Designing a helical minibinder against Dps

A binder for a surface that mixes greasy and charged side chains has to cover the former without stranding the latter away from water. That was the problem at this site on Dps, the DNA starvation/stationary phase protection protein from Chloroflexota, where tryptophans and leucines lay among lysines, an arginine and acidic residues. All the structures and changes in binding described here came from computation, and none from experiment.

Target sequence: MAKKNTVLHEEQQAKLIELLNRRLADVIDLQLQSRQAYWNVEGPHFMALRELFDKVAQGVEEYANLIAGRIVQLGGKAEGTVQTVAMRSSLDRYWLSTAEGNGHIDALSTTLTDFGRHAHYASAQASELNDADSAAILTEIGRGIDKWLWLVSTNQQSGS

Starting binder, 64 residues: MSEKIRALKAEISKTVDASIAAADDYMENGGSYEETNQFLLDSNAYIRDLNRQVAEQAEKEAAQ

Two binder helices met the target. The first ran from the target's M47 and A48 past L52 and L151 to K147 and W150. The second ran back from W150 past T154 to the loop holding P44 and H45. Each step below altered the parent, meaning the best design so far, and was judged against it. Every replacement was in the binder.

The first step, Y33D, was predicted to weaken binding greatly. Y33, in the second helix, had packed against the target's W150, which the aspartate hardly reached. The binder's L41 gained a contact with target Q157, while its I20 and A23 lost theirs with target L52 and W150. A short, charged side chain was probably a poor substitute for a broad ring beside an indole.

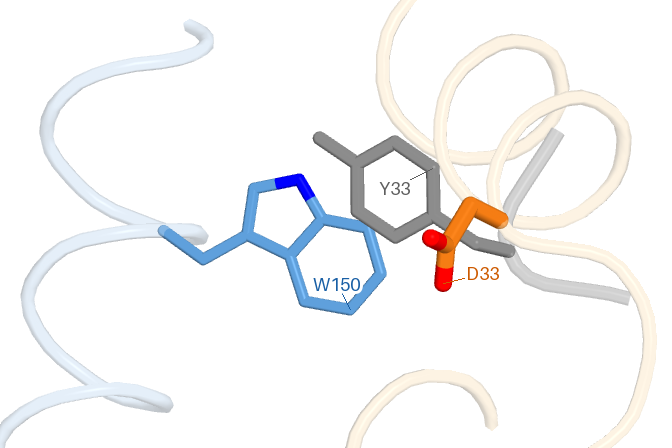
Y33D beside target W150, with the old side chain in gray, the new one in orange and target residues in blue. Only one of the repeated predictions is pictured each time, with dashes for its possible hydrogen bonds; a bond that most other predictions lack is treated as absent in the text.

K9Q, in the first helix, made no appreciable difference by the score, so the parent was retained. Lysine and glutamine both rested on the target's M47. Each has a flexible stem and a polar tip, and the positive charge appeared dispensable.

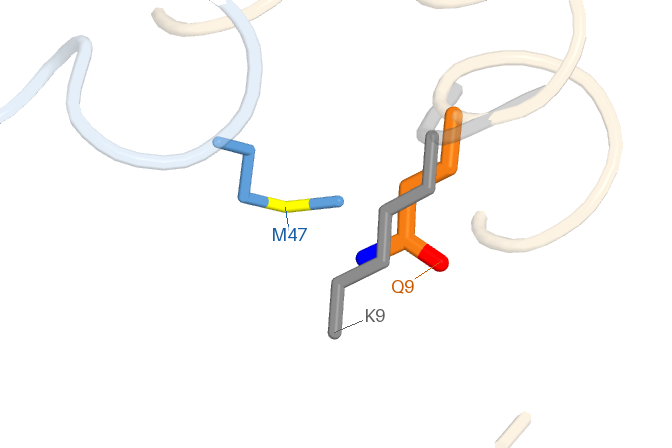
K9Q with target M47.

With M27L, the design underperformed in silico. Leucine kept both the backbone hydrogen bond to target R143 and the packing on target K147, although the binder's I20 lost touch with target L52. Unbranched methionine may have fitted along the lysine's stem more easily, but the local contacts did not explain the result.

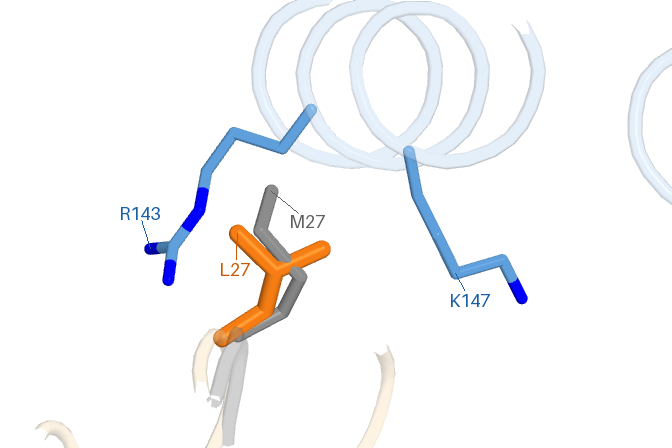
M27L with target R143 and K147.

T36S left predicted binding essentially unchanged and was not adopted. Serine, like threonine, lay against the target's W150 from the second helix, suggesting that the extra methyl group contributed little.

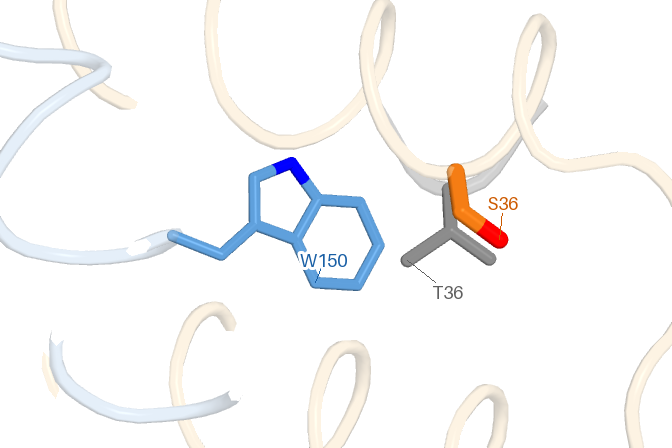
T36S with target W150.

Y26I brought a large predicted loss. Y26, in the first helix, was another tyrosine packed on the target's W150. Isoleucine still touched that residue, while the contact between binder I20 and target L52 disappeared. A compact, branched group probably could not cover the indole as a flat ring did.

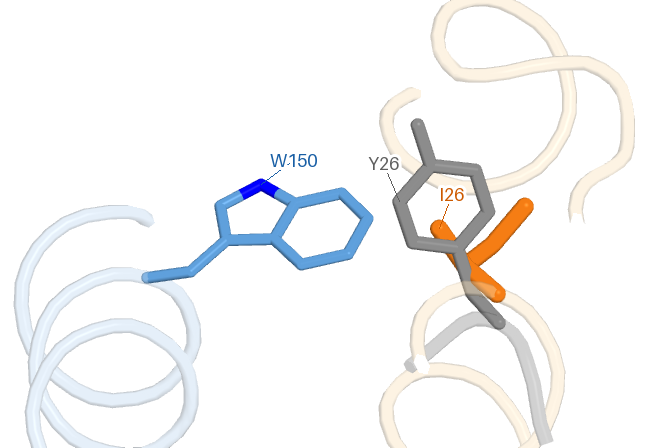
Y26I with target W150.

At the same position, Y26M was far inferior to the parent by the score. Methionine also reached target W150, and no contact was lost elsewhere. A flexible hydrophobic chain therefore seemed no better a substitute for tyrosine than a branched one.

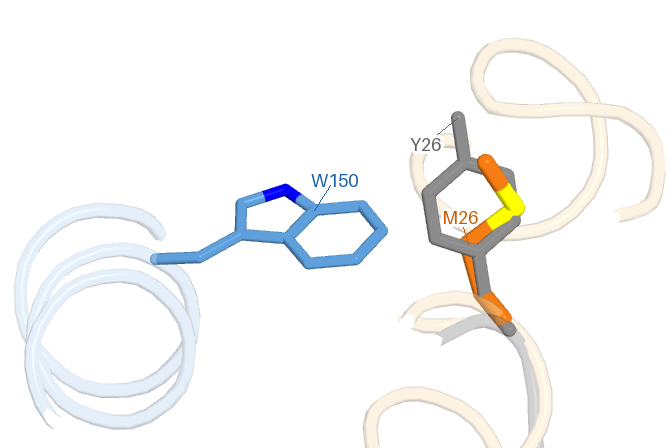
Y26M with target W150.

Y33L made the design much less likely to bind, by the model. Leucine maintained contact with target W150, but binder I20 parted from target L52, and binder N44 lost its hydrogen bond to the backbone of target T154. Together with Y33D, this suggested that position 33 needed the size or shape of tyrosine, beyond simply being uncharged.

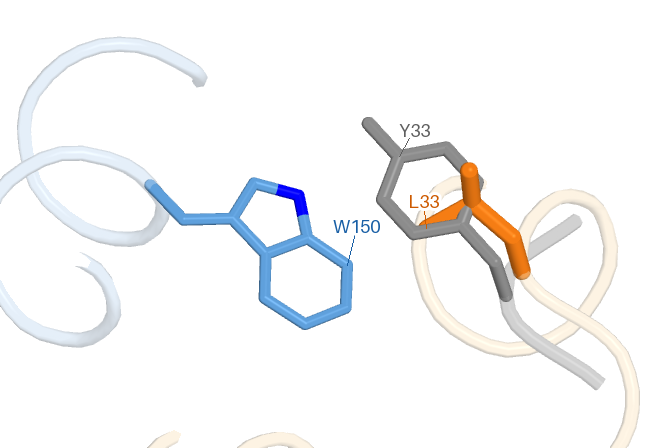
Y33L with target W150.

The replacement Y26R underperformed badly in silico. Arginine packed on target W150, and its flat, cationic tip can in principle stack on tryptophan. Yet isoleucine, methionine and arginine had now all preserved the contact and all fared poorly. The simplest inference was that the aromatic ring itself mattered at position 26.

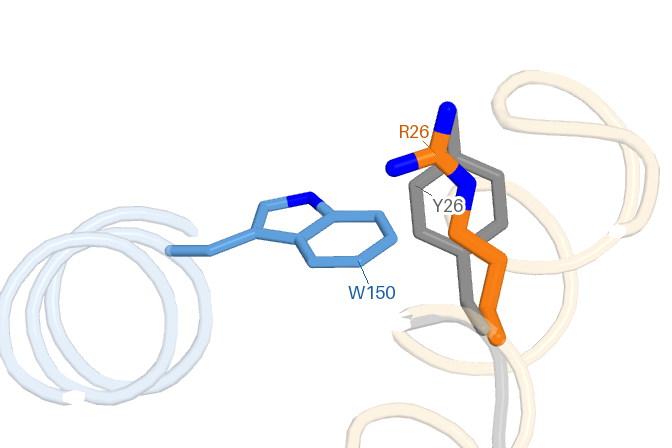
Y26R with target W150.

D24M was predicted to weaken binding severely. D24, in the first helix, had formed a salt bridge with the target's K147, and with methionine there the model could no longer place the binder reliably. Removing the lysine's negative partner was a plausible cause, though no new contacts could be examined.

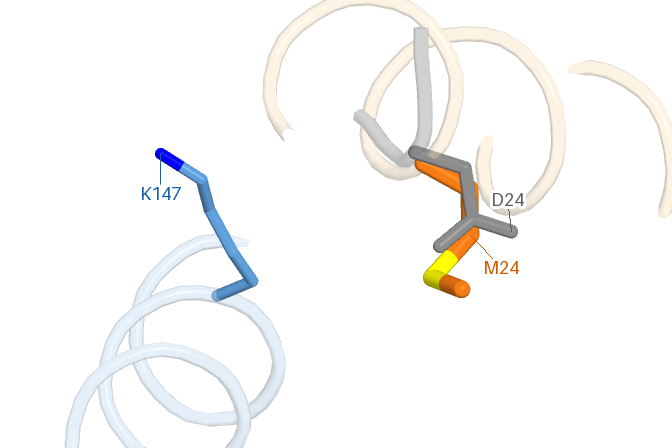
D24M with target K147.

For V16H, the outcome was a large predicted loss. The valine had sat in the first helix against the target's A48, E51 and L52, whereas the variant yielded no trustworthy complex. Histidine is bigger and more polar, and it probably did not fit a space bounded by alanine and leucine.

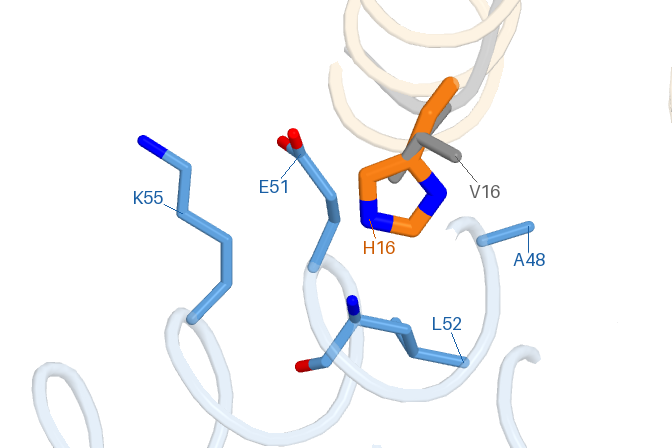
V16H laid onto the parent's pose, with target A48, E51, L52 and K55.

By the model, L40E left the design far less likely to bind. L40 had extended from the second helix onto the target's W150, L151 and T154. The glutamate variant's position on the target was uncertain, but burying a carboxylate on this largely nonpolar patch would be expected to cost hydration with little in return.

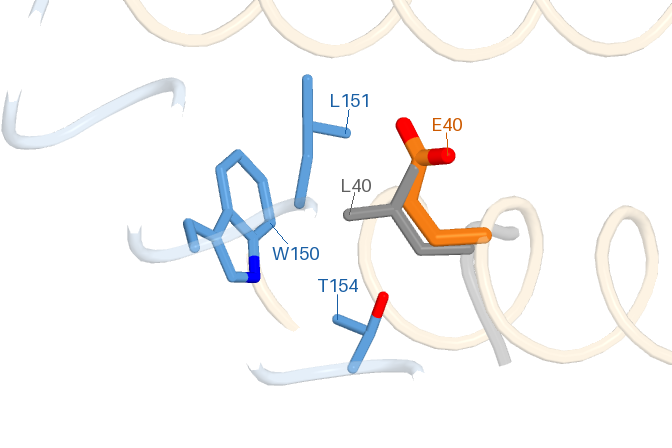
L40E with target W150, L151 and T154.

S19K outperformed the parent in silico and was carried forward as the new parent. The serine, in the first helix, had only grazed target L151, and the lysine grazed both L151 and N155. Such faint contacts did not explain the gain. Lysine favors helices more than serine does, so it may have steadied the binder itself.

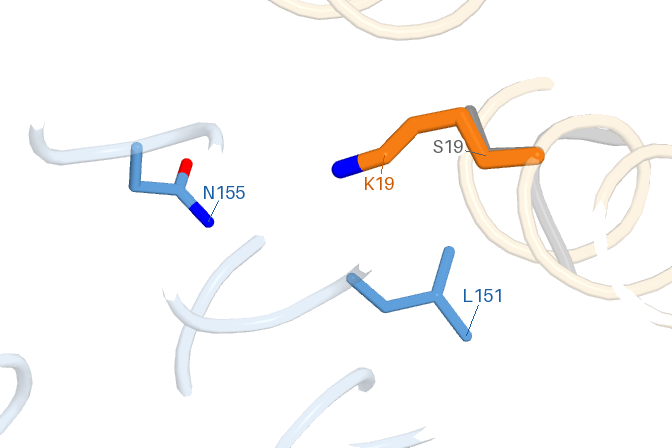
S19K with target L151 and N155.

K9Q, now tried alongside K19, was again level with the parent by the score and was set aside. Glutamine preserved the packing on target M47, reinforcing the inference that this contact did not need a charge.

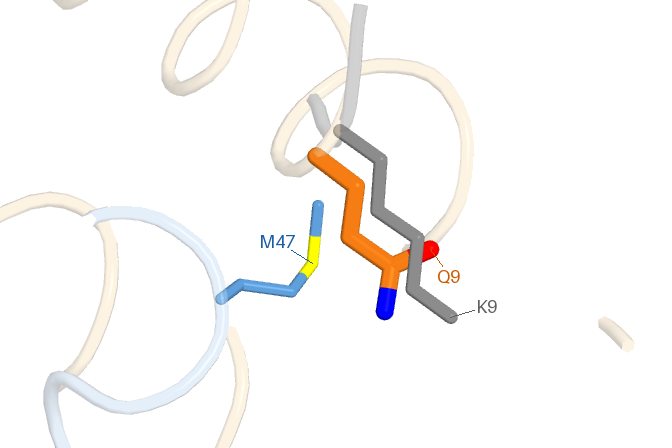
K9Q in the design carrying K19, with target M47.

T36W was predicted to weaken binding sharply. The new tryptophan packed on target W150, as threonine had, but contacts shifted across the interface. Binder I12 and R48 gained packing on target M47 and S158, and binder D17 formed a salt bridge with target K55. Meanwhile binder I20 and A23 came away from target L52 and W150, and binder N51 lost its hydrogen bond to target H45. Since serine had been tolerated, the likely problem was bulk that disturbed the seating of both helices.

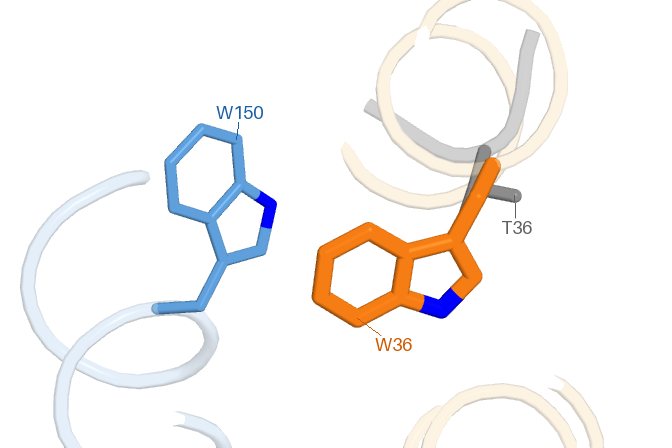
T36W with target W150.

N51Q produced a predicted gain, and the design carrying S19K + N51Q became the parent. In the second helix, the asparagine had hydrogen-bonded to the backbone of target P44 and to target H45, on which it also packed. Glutamine instead bonded to the backbone of target H45, M47 and A48, and packed on H45 and M47. Its extra methylene apparently let the amide reach the place where the target's loop entered a helix, a spot where backbone groups often lack partners.

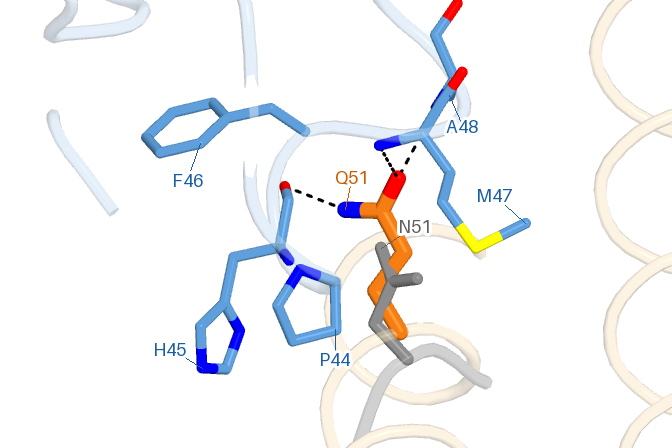
N51Q with target P44, H45, F46, M47 and A48.

K9L was inferior to this parent by the score. Leucine still packed on target M47, and the variant added a contact from binder V16 to target E51 and a salt bridge from binder D17 to target K55. These additions did not account for a loss. Given that lysine and glutamine had performed alike, the position may have suited an unbranched chain with a polar tip facing water.

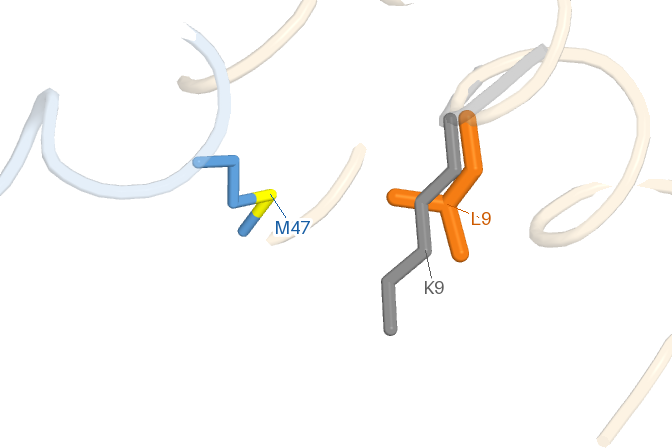
K9L with target M47.

I20K caused a large predicted loss. From the middle of the first helix, the isoleucine had packed against the target's L52, K55, W148 and L151. No dependable binding arrangement emerged for the lysine variant. It would presumably have put a positive charge into a hydrophobic hollow, close to the like charge of target K55.

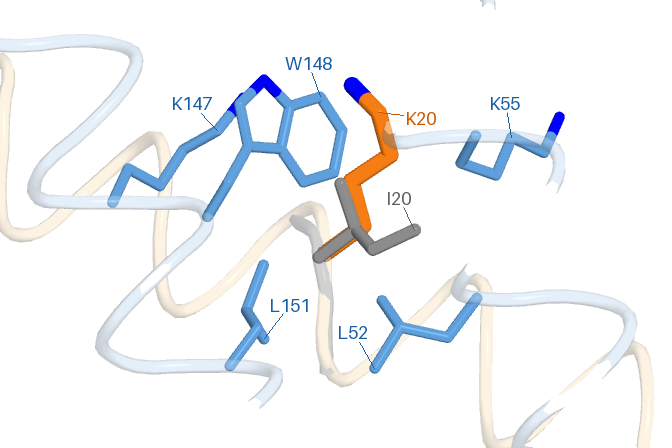
I20K laid onto the parent's pose, with target L52, K55, K147, W148 and L151.

The best design overall carried S19K + N51Q. It outperformed the starting binder in silico, and its interface was modelled with confidence.

Final binder: MSEKIRALKAEISKTVDAKIAAADDYMENGGSYEETNQFLLDSNAYIRDLQRQVAEQAEKEAAQ

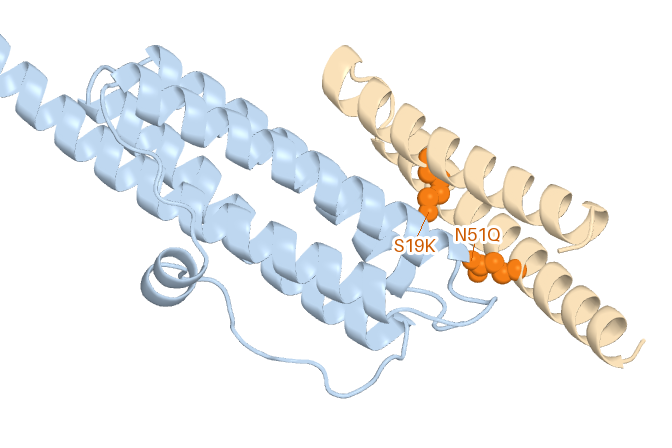
The whole final complex, with the target in pale blue, the binder in pale orange and the side chains that differ from the start as orange spheres.

The predictions favored a binder that surrounded the target's W150 with tyrosines at positions 26 and 33 and a small residue, threonine or serine, at 36. They also favored a nonpolar core of binder V16, I20 and L40 over the target's A48, L52, W148 and L151. Beside that core, the preferred residues were aspartate at 24 to pair with target K147, methionine over leucine at 27, and glutamine over asparagine at 51 to reach the target's backbone around H45 to A48. At the margins, lysine was preferred to serine at 19, and either lysine or glutamine to leucine at 9.

The changes to avoid, by the model, were giving up either tyrosine ring, crowding position 36, removing the salt bridge from D24, and putting charged or bulky polar groups into the nonpolar core.